Interviewer: The target is a Cds6 C-terminal domain-containing protein from Pseudomonadota.

Target sequence: MVLANPDLERIIRTVEVRTTPVVIAQQLHWAPPHSVRADSKTFEDALQAWRGAKASGDLNRVLGYYAPDFRSFAKTLQEWTPTLRSEMASAKGRGIELKDLSYLRWTDSSDIMVATFGEVVAGTRTGVVKRQYWVRRGTQWKIFFEGVLG

Starting minibinder sequence: MAYFQADDAMVLALELDGRLFLEVELEDGDRTRTFVVEYDPDRATILGTAELADIVPRDDYPGNLFMHDGRAFLPVFDDDGNATAYEVPLRRQ

Co-folded model of the target and the binder:
């Protein structure tokens, strides 16, 4: 199933106009969550190594997990680096937990992993919902988009 | 699955039970506003929209959309990992 760019532009414009909150129609009590769909141990290792690098405060190690063509919307990696530095300063001397990790994998034209999780500094009650898009480049996974959901 | 990346939006396209759902992320300061959009590519029409913030409680974490009994649901996890599935309240255009 393929969408053309003009369709996407129209959808984006339409969504921007519709900012009114919507009432949740139904709540169901759900059976135990579906297992995370990660069939590559190397991705899970990369994600945990990224988390560890971020918790350690080593900016150069953290940047090593980001693709050179990384974008967060209009921000390049260079423009995103201050955000990473601020987040790392908040976690310095503590730990980072990834809560309720969910994966979607795309292998059609590229090997892509979309990870959604709570990112929480240990010892705090509040976290942010992060979504990261990673692409496999050779034997390594690299982040090419990162944002705070909300 | 497909994705589309632009300066003002990030879109994740998912096909679930033959229906097309878009998770549209729009930049809003240092955060995003995220919407679920059902789209009919044959008619080029938006069938419904919902904003994620209206579904996911403040300190909880969304999972992956799934279909149940012809309806789209979003699993939401609390700090203890307990899941509650909310029907996505798609508003018609």
């Amino acid at each position: 199933m393929v969408l053309a760019n003009p369709d996407l532009e129209r959808i984006i414009r339409t969504v921007e106009v519709r900012t009114t909150p919507v009432v949740i129609a139904q709540q169901l009590h759900w059976a135990p969550p579906h297992s995370v769909r990660a069939d590559s141990k190397t991705f899970e290792d990369a994600l945990q190594a990224w988390r560890g690098a971020k918790a350690s405060g080593d900016l150069n190690r953290v940047l090593g997990y980001y693709a050179p063509d990384f974008r967060s919307f209009a921000k390049t990696l260079q423009e995103w680096t201050p955000t990473l530095r601020s987040e790392m300063a908040s976690a310095k001397g503590r730990g980072i937990e990834l809560k309720d990790l969910s994966y979607l994998r795309w292998t059609d034209s590229s090997d892509i992993m979309v990870a959604t999780f709570g990112e929480v500094v240990a010892g705090t009650r509040t976290g942010v919902v992060k979504r990261q898009y990673w692409v496999r480049r050779g034997t390594q996974w690299k982040i090419f988009f990162e944002g705070v959901l909300g | 699955m497909a994705y589309f990346q632009a300066d003002d939006a990030m879109v994740l396209a998912l096909e679930l039970d033959g229906r097309l759902f878009l998770e549209v992320e729009l930049e809003d300061g240092d955060r995003t506003r995220t919407f679920v959009v059902e789209y009919d590519p044959d008619r080029a029409t938006i069938l419904g929209t919902a904003e994620l913030a209206d579904i996911v409680p403040r300190d909880d974490y969304p999972g992956n959309l799934f279909m149940h009994d012809g309806r789209a649901f979003l699993p939401v996890f609390d700090d203890d990992g307990n899941a509650t599935a909310y029907e996505v309240p798609l508003r018609r255009q």

Designer: All structures and binding outcomes here are predictions drawn from computed models, not measurements.

Interviewer: The first step changes the binder's Phe77 to Tyr. This strand residue rests against the target's Asp100. What happens?

Designer: Predicted affinity increases, so this becomes the template, the best design so far, on which the next substitution is made. Tyr77 still meets Asp100, and its hydroxyl may suit that polar neighbor. The pose also shifts, and binder Glu25 loses a salt bridge to target Arg131, so the cause may not be local.

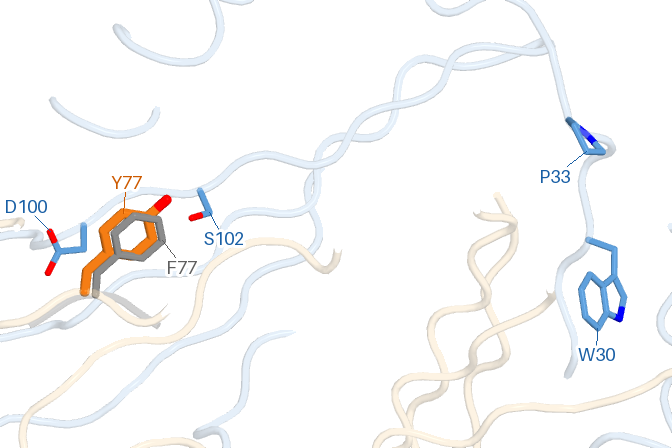
Phe77 to Tyr near target Trp30, Pro33, Asp100 and Ser102, with the old side chain gray, the new one orange and target residues blue. Here and below, any dashes link polar atoms that lie close in one sampled model; the discussion ignores those that don't recur across predictions.

Interviewer: Binder Leu12, on the second strand, touches target Val114. What about Leu12 to Trp?

Designer: It ranks far worse. Trp12 reaches target Leu104 and hydrogen-bonds to target Tyr133, but leaves Val114 as the binder shifts. The large ring probably cannot fit where leucine does.

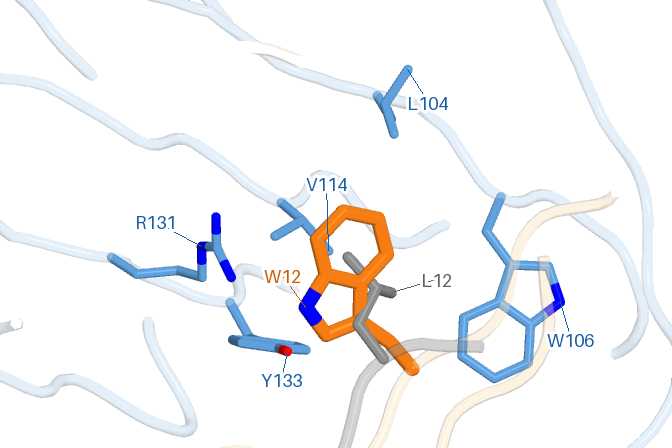
Leu12 to Trp beside target Leu104, Trp106, Val114, Arg131 and Tyr133.

Interviewer: And Leu12 to Glu, at that same Val114 contact?

Designer: That is predicted to be very harmful, and the complex cannot be modeled with confidence. A carboxylate among largely nonpolar side chains would give up water for little in return.

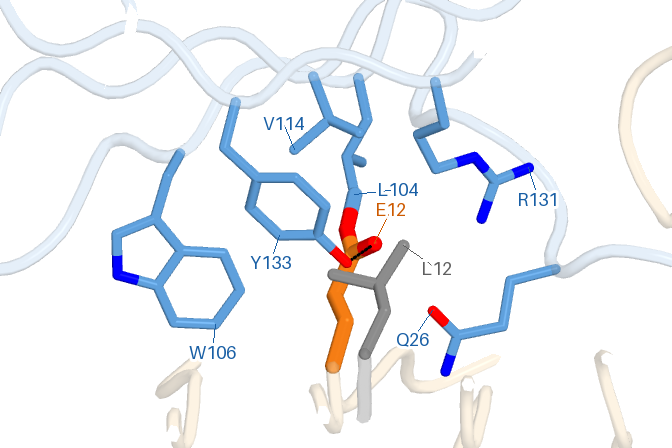
Leu12 to Glu near target Leu104, Val114, Arg131 and Tyr133.

Interviewer: What does Leu12 to Lys do there?

Designer: Predicted affinity decreases sharply. Lys12 lies along target Leu104, Trp106 and Tyr133, with its positive charge close to target Arg131. Taken together, these substitutions suggest a site for a nonpolar side chain of moderate size. Leu12 stays.

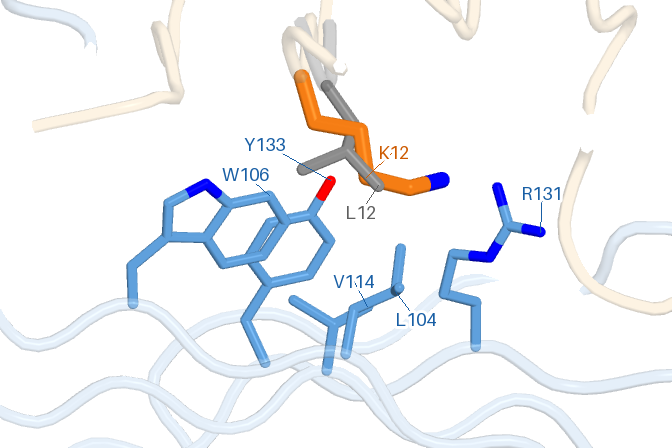
Lys replacing Leu12 among target Leu104, Trp106, Val114, Arg131 and Tyr133.

Interviewer: The next step combines Glu23 to Arg with Asp78 to Glu, both on binder strands. Glu23 forms a salt bridge with target Arg131, while Asp78 only grazes target Asp100.

Designer: The pair is a much poorer predicted binder. It adopts a different pose, with Arg23 against target Trp106 and Glu78 lacking a consistent partner. Reversing the charge opposite Arg131 is a plausible cause, though the two effects cannot be separated.

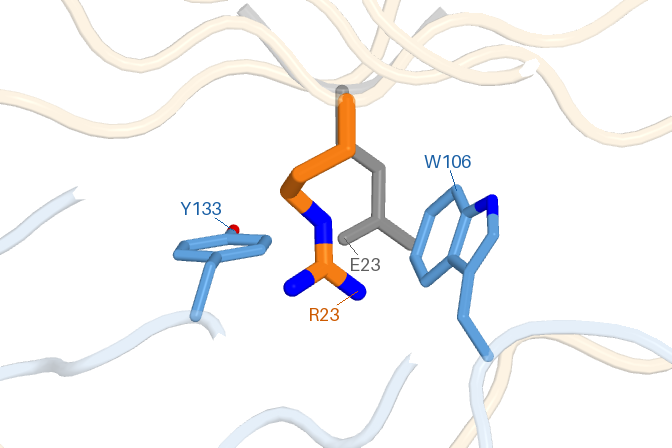
Glu23 to Arg near target Trp106 and Tyr133, with the old binder laid onto the new pose.

Interviewer: How about Phe4 to Gln with Arg31 to Tyr? Phe4, on the binder's first strand, contacts target Leu8, Ile12 and Leu28. Arg31, on the fourth, has no stable partner.

Designer: Together they are predicted to impair binding severely. The pose shifts, Gln4 holds no lasting contact, and Tyr31 merely brushes target Val148. Losing the ring's nonpolar packing may be costly, but either substitution could contribute.

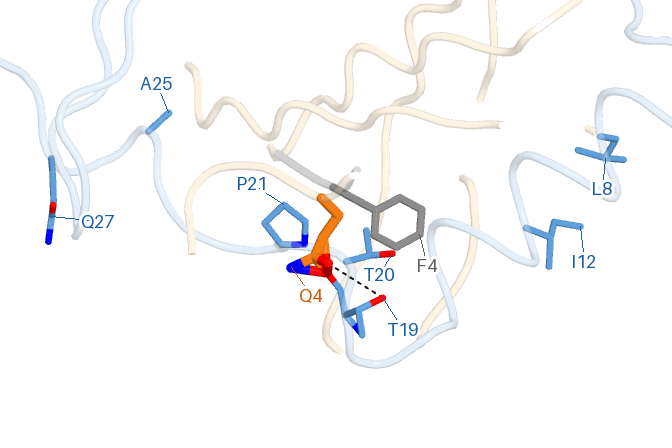
Phe4 to Gln with surrounding target residues, including Leu8 and Ile12.

Interviewer: In a binder loop, Tyr61 lies against target Lys99, Asp100, Gly118 and Val129. How does Tyr61 to Leu fare?

Designer: It ranks worse. Leu61 keeps the last three partners and adds target Phe117, but loses Lys99. A flat ring with a polar tip probably covers this partly charged surface better than a branched chain.

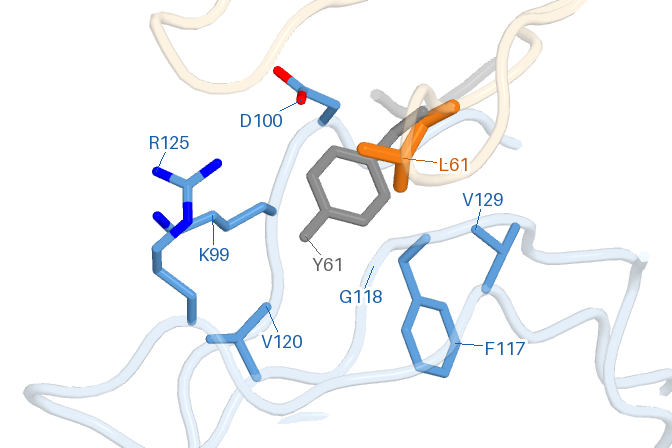
Tyr61 to Leu beside target Lys99, Asp100, Phe117, Gly118 and Val129.

Interviewer: Next is Asp8 to Trp. This binder loop residue touches target Val22 and hydrogen-bonds to the backbone of target Val23, while sitting near the like charge of target Glu16.

Designer: Predicted affinity decreases steeply. Trp8 settles against target Arg71, Phe73 and Ala74, the pose shifts, and binder Met1 loses its packing on target residues 104 to 106. The new contacts seem to come at the expense of the existing fit.

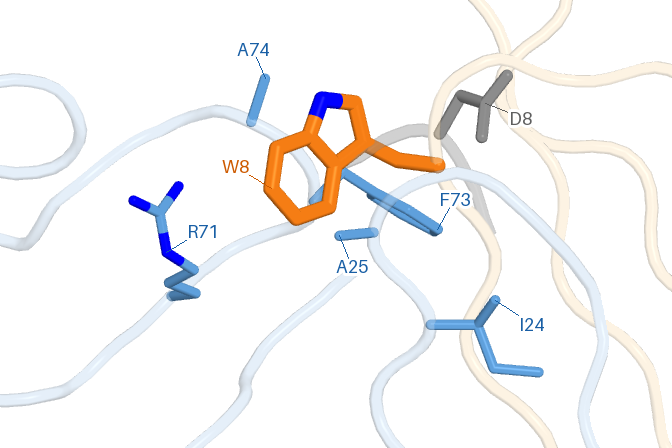
Asp8 to Trp near target Arg71, Phe73 and Ala74, with the old binder laid onto the new pose.

Interviewer: What about Tyr3 to Asp with Glu25 to Ile? Tyr3, on the binder's first strand, nestles among target His29, Trp106, Ile112, Tyr133 and Phe144. Glu25, on the third, rests on target Phe73 and Leu149.

Designer: That design ranks far worse and yields no reliable pose. Putting a small acid into an aromatic cluster looks costly, but this step cannot tell us what Ile25 would do alone.

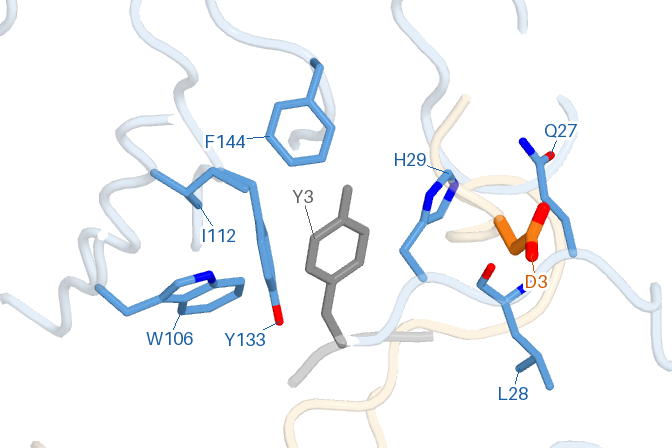
Tyr3 to Asp near target His29, Trp106, Ile112, Tyr133 and Phe144, with the variant laid onto the earlier design's pose.

Interviewer: Back at the binder residue beside target Glu16, Val22 and Val23, what does Asp8 to Asn do?

Designer: It is predicted to be harmful, though less so than tryptophan. Asn8 only skims target Phe73. Both replacements give up the Val23 backbone hydrogen bond and the Val22 contact, which may matter more than relieving repulsion from Glu16.

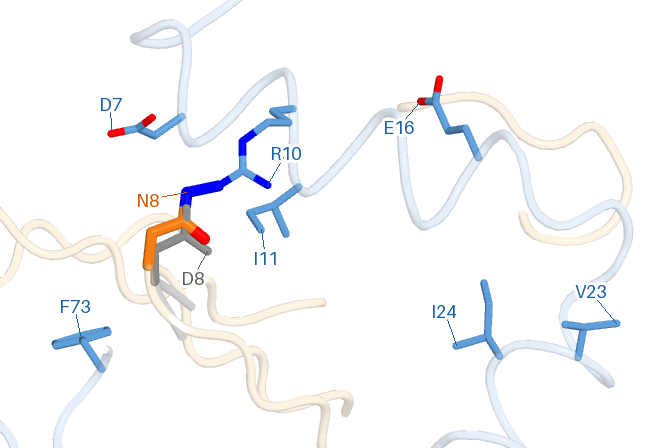
Asp8 to Asn near target Glu16, Val23, Ile24 and Phe73.

Interviewer: At the binder's C-terminus, Gln93 touches Thr14 on a target helix. And Gln93 to Glu?

Designer: The result is a poorer predicted binder. Glu93 drifts off the target and the pose shifts. A charged group may prefer water to that contact, although the evidence is thin.

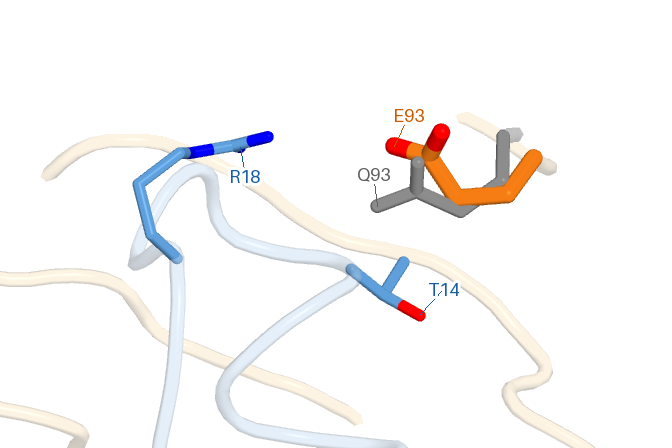
Gln93 to Glu near target Thr14 and Arg18.

Interviewer: Then comes Glu27 to Gln, on the binder's third strand. Glu27 leans on target Phe73 and forms a salt bridge with target Lys75.

Designer: This is predicted to improve binding, and it joins Tyr77 in the template. Gln27 keeps Phe73 without the salt bridge. A neutral amide may sit more comfortably against the ring, but the pose shifts and contacts are lost elsewhere, so the gain is not fully explained.

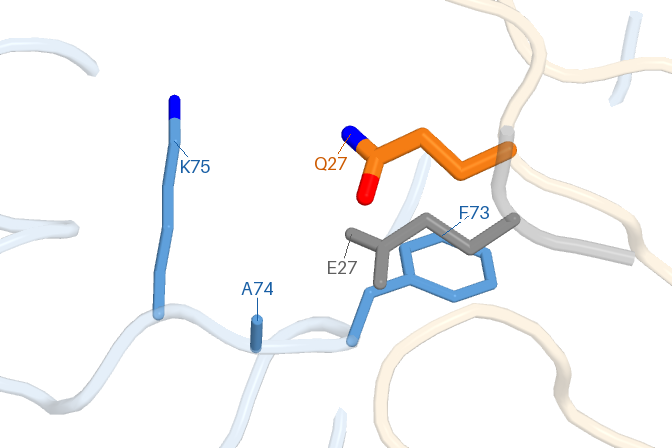
Glu27 to Gln beside target Phe73, Ala74 and Lys75.

Interviewer: Nearby, binder Glu25 still touches target Phe73 and Leu149. What happens with Glu25 to Phe?

Designer: It ranks far worse, with no dependable model of the complex. There are no new contacts to interpret, but a rigid ring may be too bulky here.

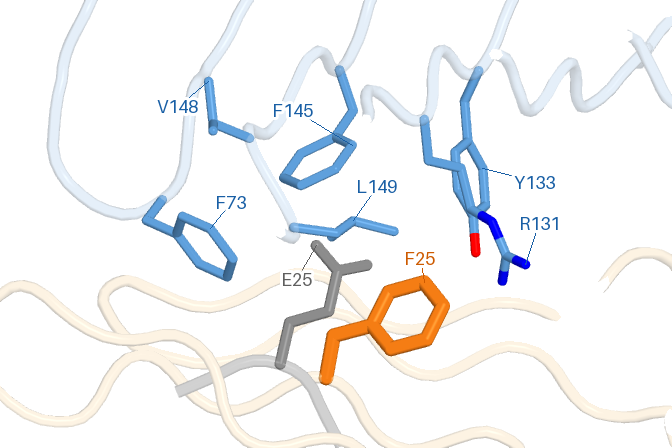
Glu25 to Phe among target Phe73, Arg131, Tyr133, Phe145 and Leu149.

Interviewer: And Tyr77 to Asn, where the binder's ring meets target Asp100?

Designer: Predicted affinity decreases greatly. Asn77 scarcely reaches Asp100, the pose shifts, and binder Asp79 loses its salt bridge to target Lys99. Since both Phe and Tyr pack here, the ring's reach seems to matter, and polarity alone cannot replace it.

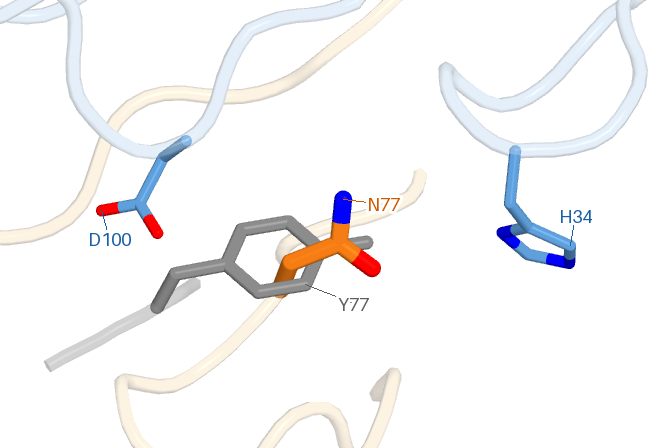
Tyr77 to Asn near target His34 and Asp100.

Interviewer: Another step pairs Glu25 to Met with Ile46 to Val. Glu25 contacts target Phe73 and Leu149, and Ile46, on the binder's fifth strand, contacts target Leu8.

Designer: The combination is predicted to be helpful, and both enter the template. In a shifted pose, Met25 keeps both partners and adds target Arg131, Phe145 and Gly147, while Val46 meets target Ile11 and Thr14. Flexible, nonpolar methionine may fit where phenylalanine cannot, but neither substitution can be credited alone.

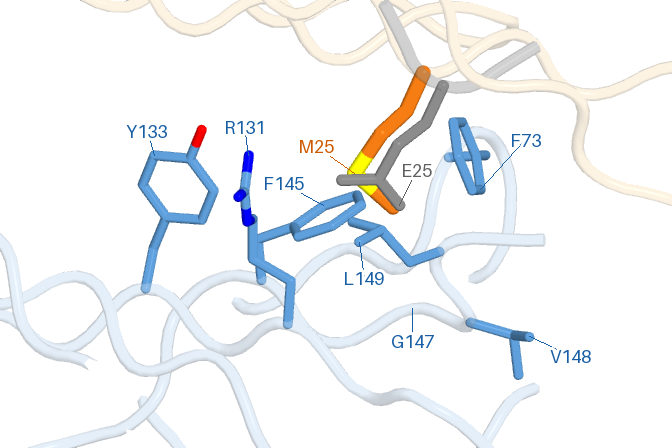
Glu25 to Met among target Phe73, Arg131, Phe145, Gly147 and Leu149.

Interviewer: In this template, binder Phe4 touches only target Leu8. How does Phe4 to His compare?

Designer: It is predicted to be harmless, ranking about the same, so Phe4 stays. His4 keeps Leu8 and adds target Val22. A smaller, more polar ring apparently suffices in this pose.

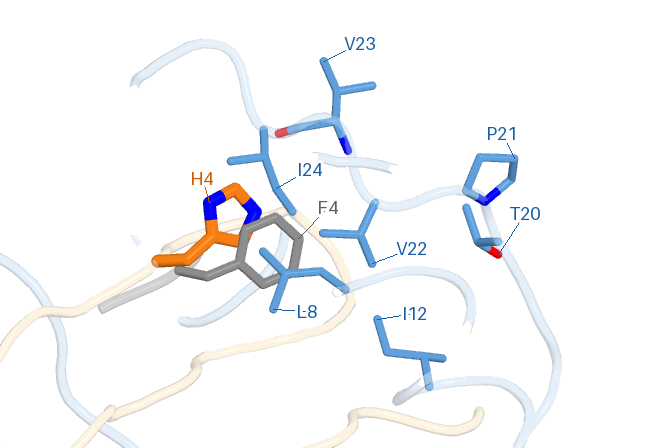
Phe4 to His near target Leu8, Ile12 and Val22.

Interviewer: What about Met10 to Trp with Thr34 to Phe, both on binder strands? Met10 lies against target Tyr133 and Phe145. Thr34 touches target Leu149 and hydrogen-bonds to its backbone.

Designer: They are predicted to impair binding drastically, and no trustworthy pose emerges. Two large rings may crowd the interface, and phenylalanine lacks threonine's hydroxyl. Either substitution could be responsible.

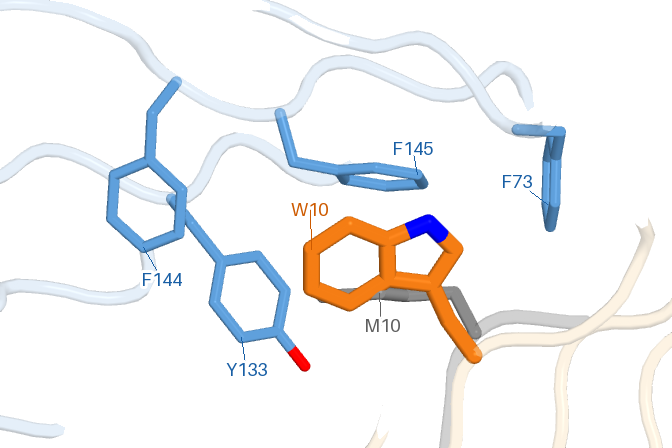
Met10 to Trp beside target Phe73, Tyr133, Phe144 and Phe145.

Interviewer: Which design comes out best overall?

Designer: The one carrying Phe77 to Tyr, Glu27 to Gln, Glu25 to Met and Ile46 to Val. It is a far better predicted binder than the start, with a confidently modeled interface.

Final sequence: MAYFQADDAMVLALELDGRLFLEVMLQDGDRTRTFVVEYDPDRATVLGTAELADIVPRDDYPGNLFMHDGRAFLPVYDDDGNATAYEVPLRRQ

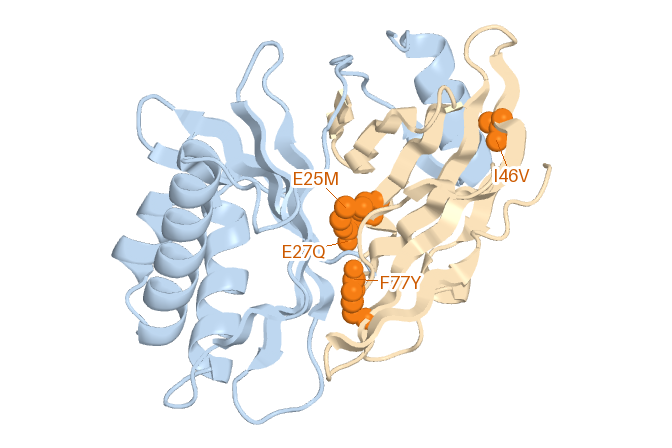
The whole final complex, with the target pale blue, the binder pale orange and side chains that differ from the start as orange spheres.

Interviewer: So what does this target want from a binder?

Designer: The predictions favor well-fitted nonpolar packing on its strands. Binder Tyr3 sits among target Trp106, Ile112, Tyr133 and Phe144, Met10 covers target Tyr133 and Phe145, and Met25 reaches from target Phe73 to Leu149. Binder Leu22, Phe35, Tyr39 and Val46 cover the target helix around Ile11, Thr14 and Val15. Around target Asp100, aromatic rings are favored at binder positions 61 and 77, while position 4 accepts Phe or His.

Among the binder's polar residues, the models support neutral Gln27 beside target Phe73, acidic Glu23 facing target Arg131, and Thr32 and Thr34 bonding to the target's C-terminal backbone. They also favor keeping binder Asp8, Leu12 and Gln93, although the first two make no clear contact in the final pose.

The predictions argue against charge at binder positions 12 and 93, large rings at 8, 12 and 25, and a short side chain at 77. Salt bridges alone are a poor guide, since the one from binder Glu25 to target Arg131 returns in many designs that rank worse.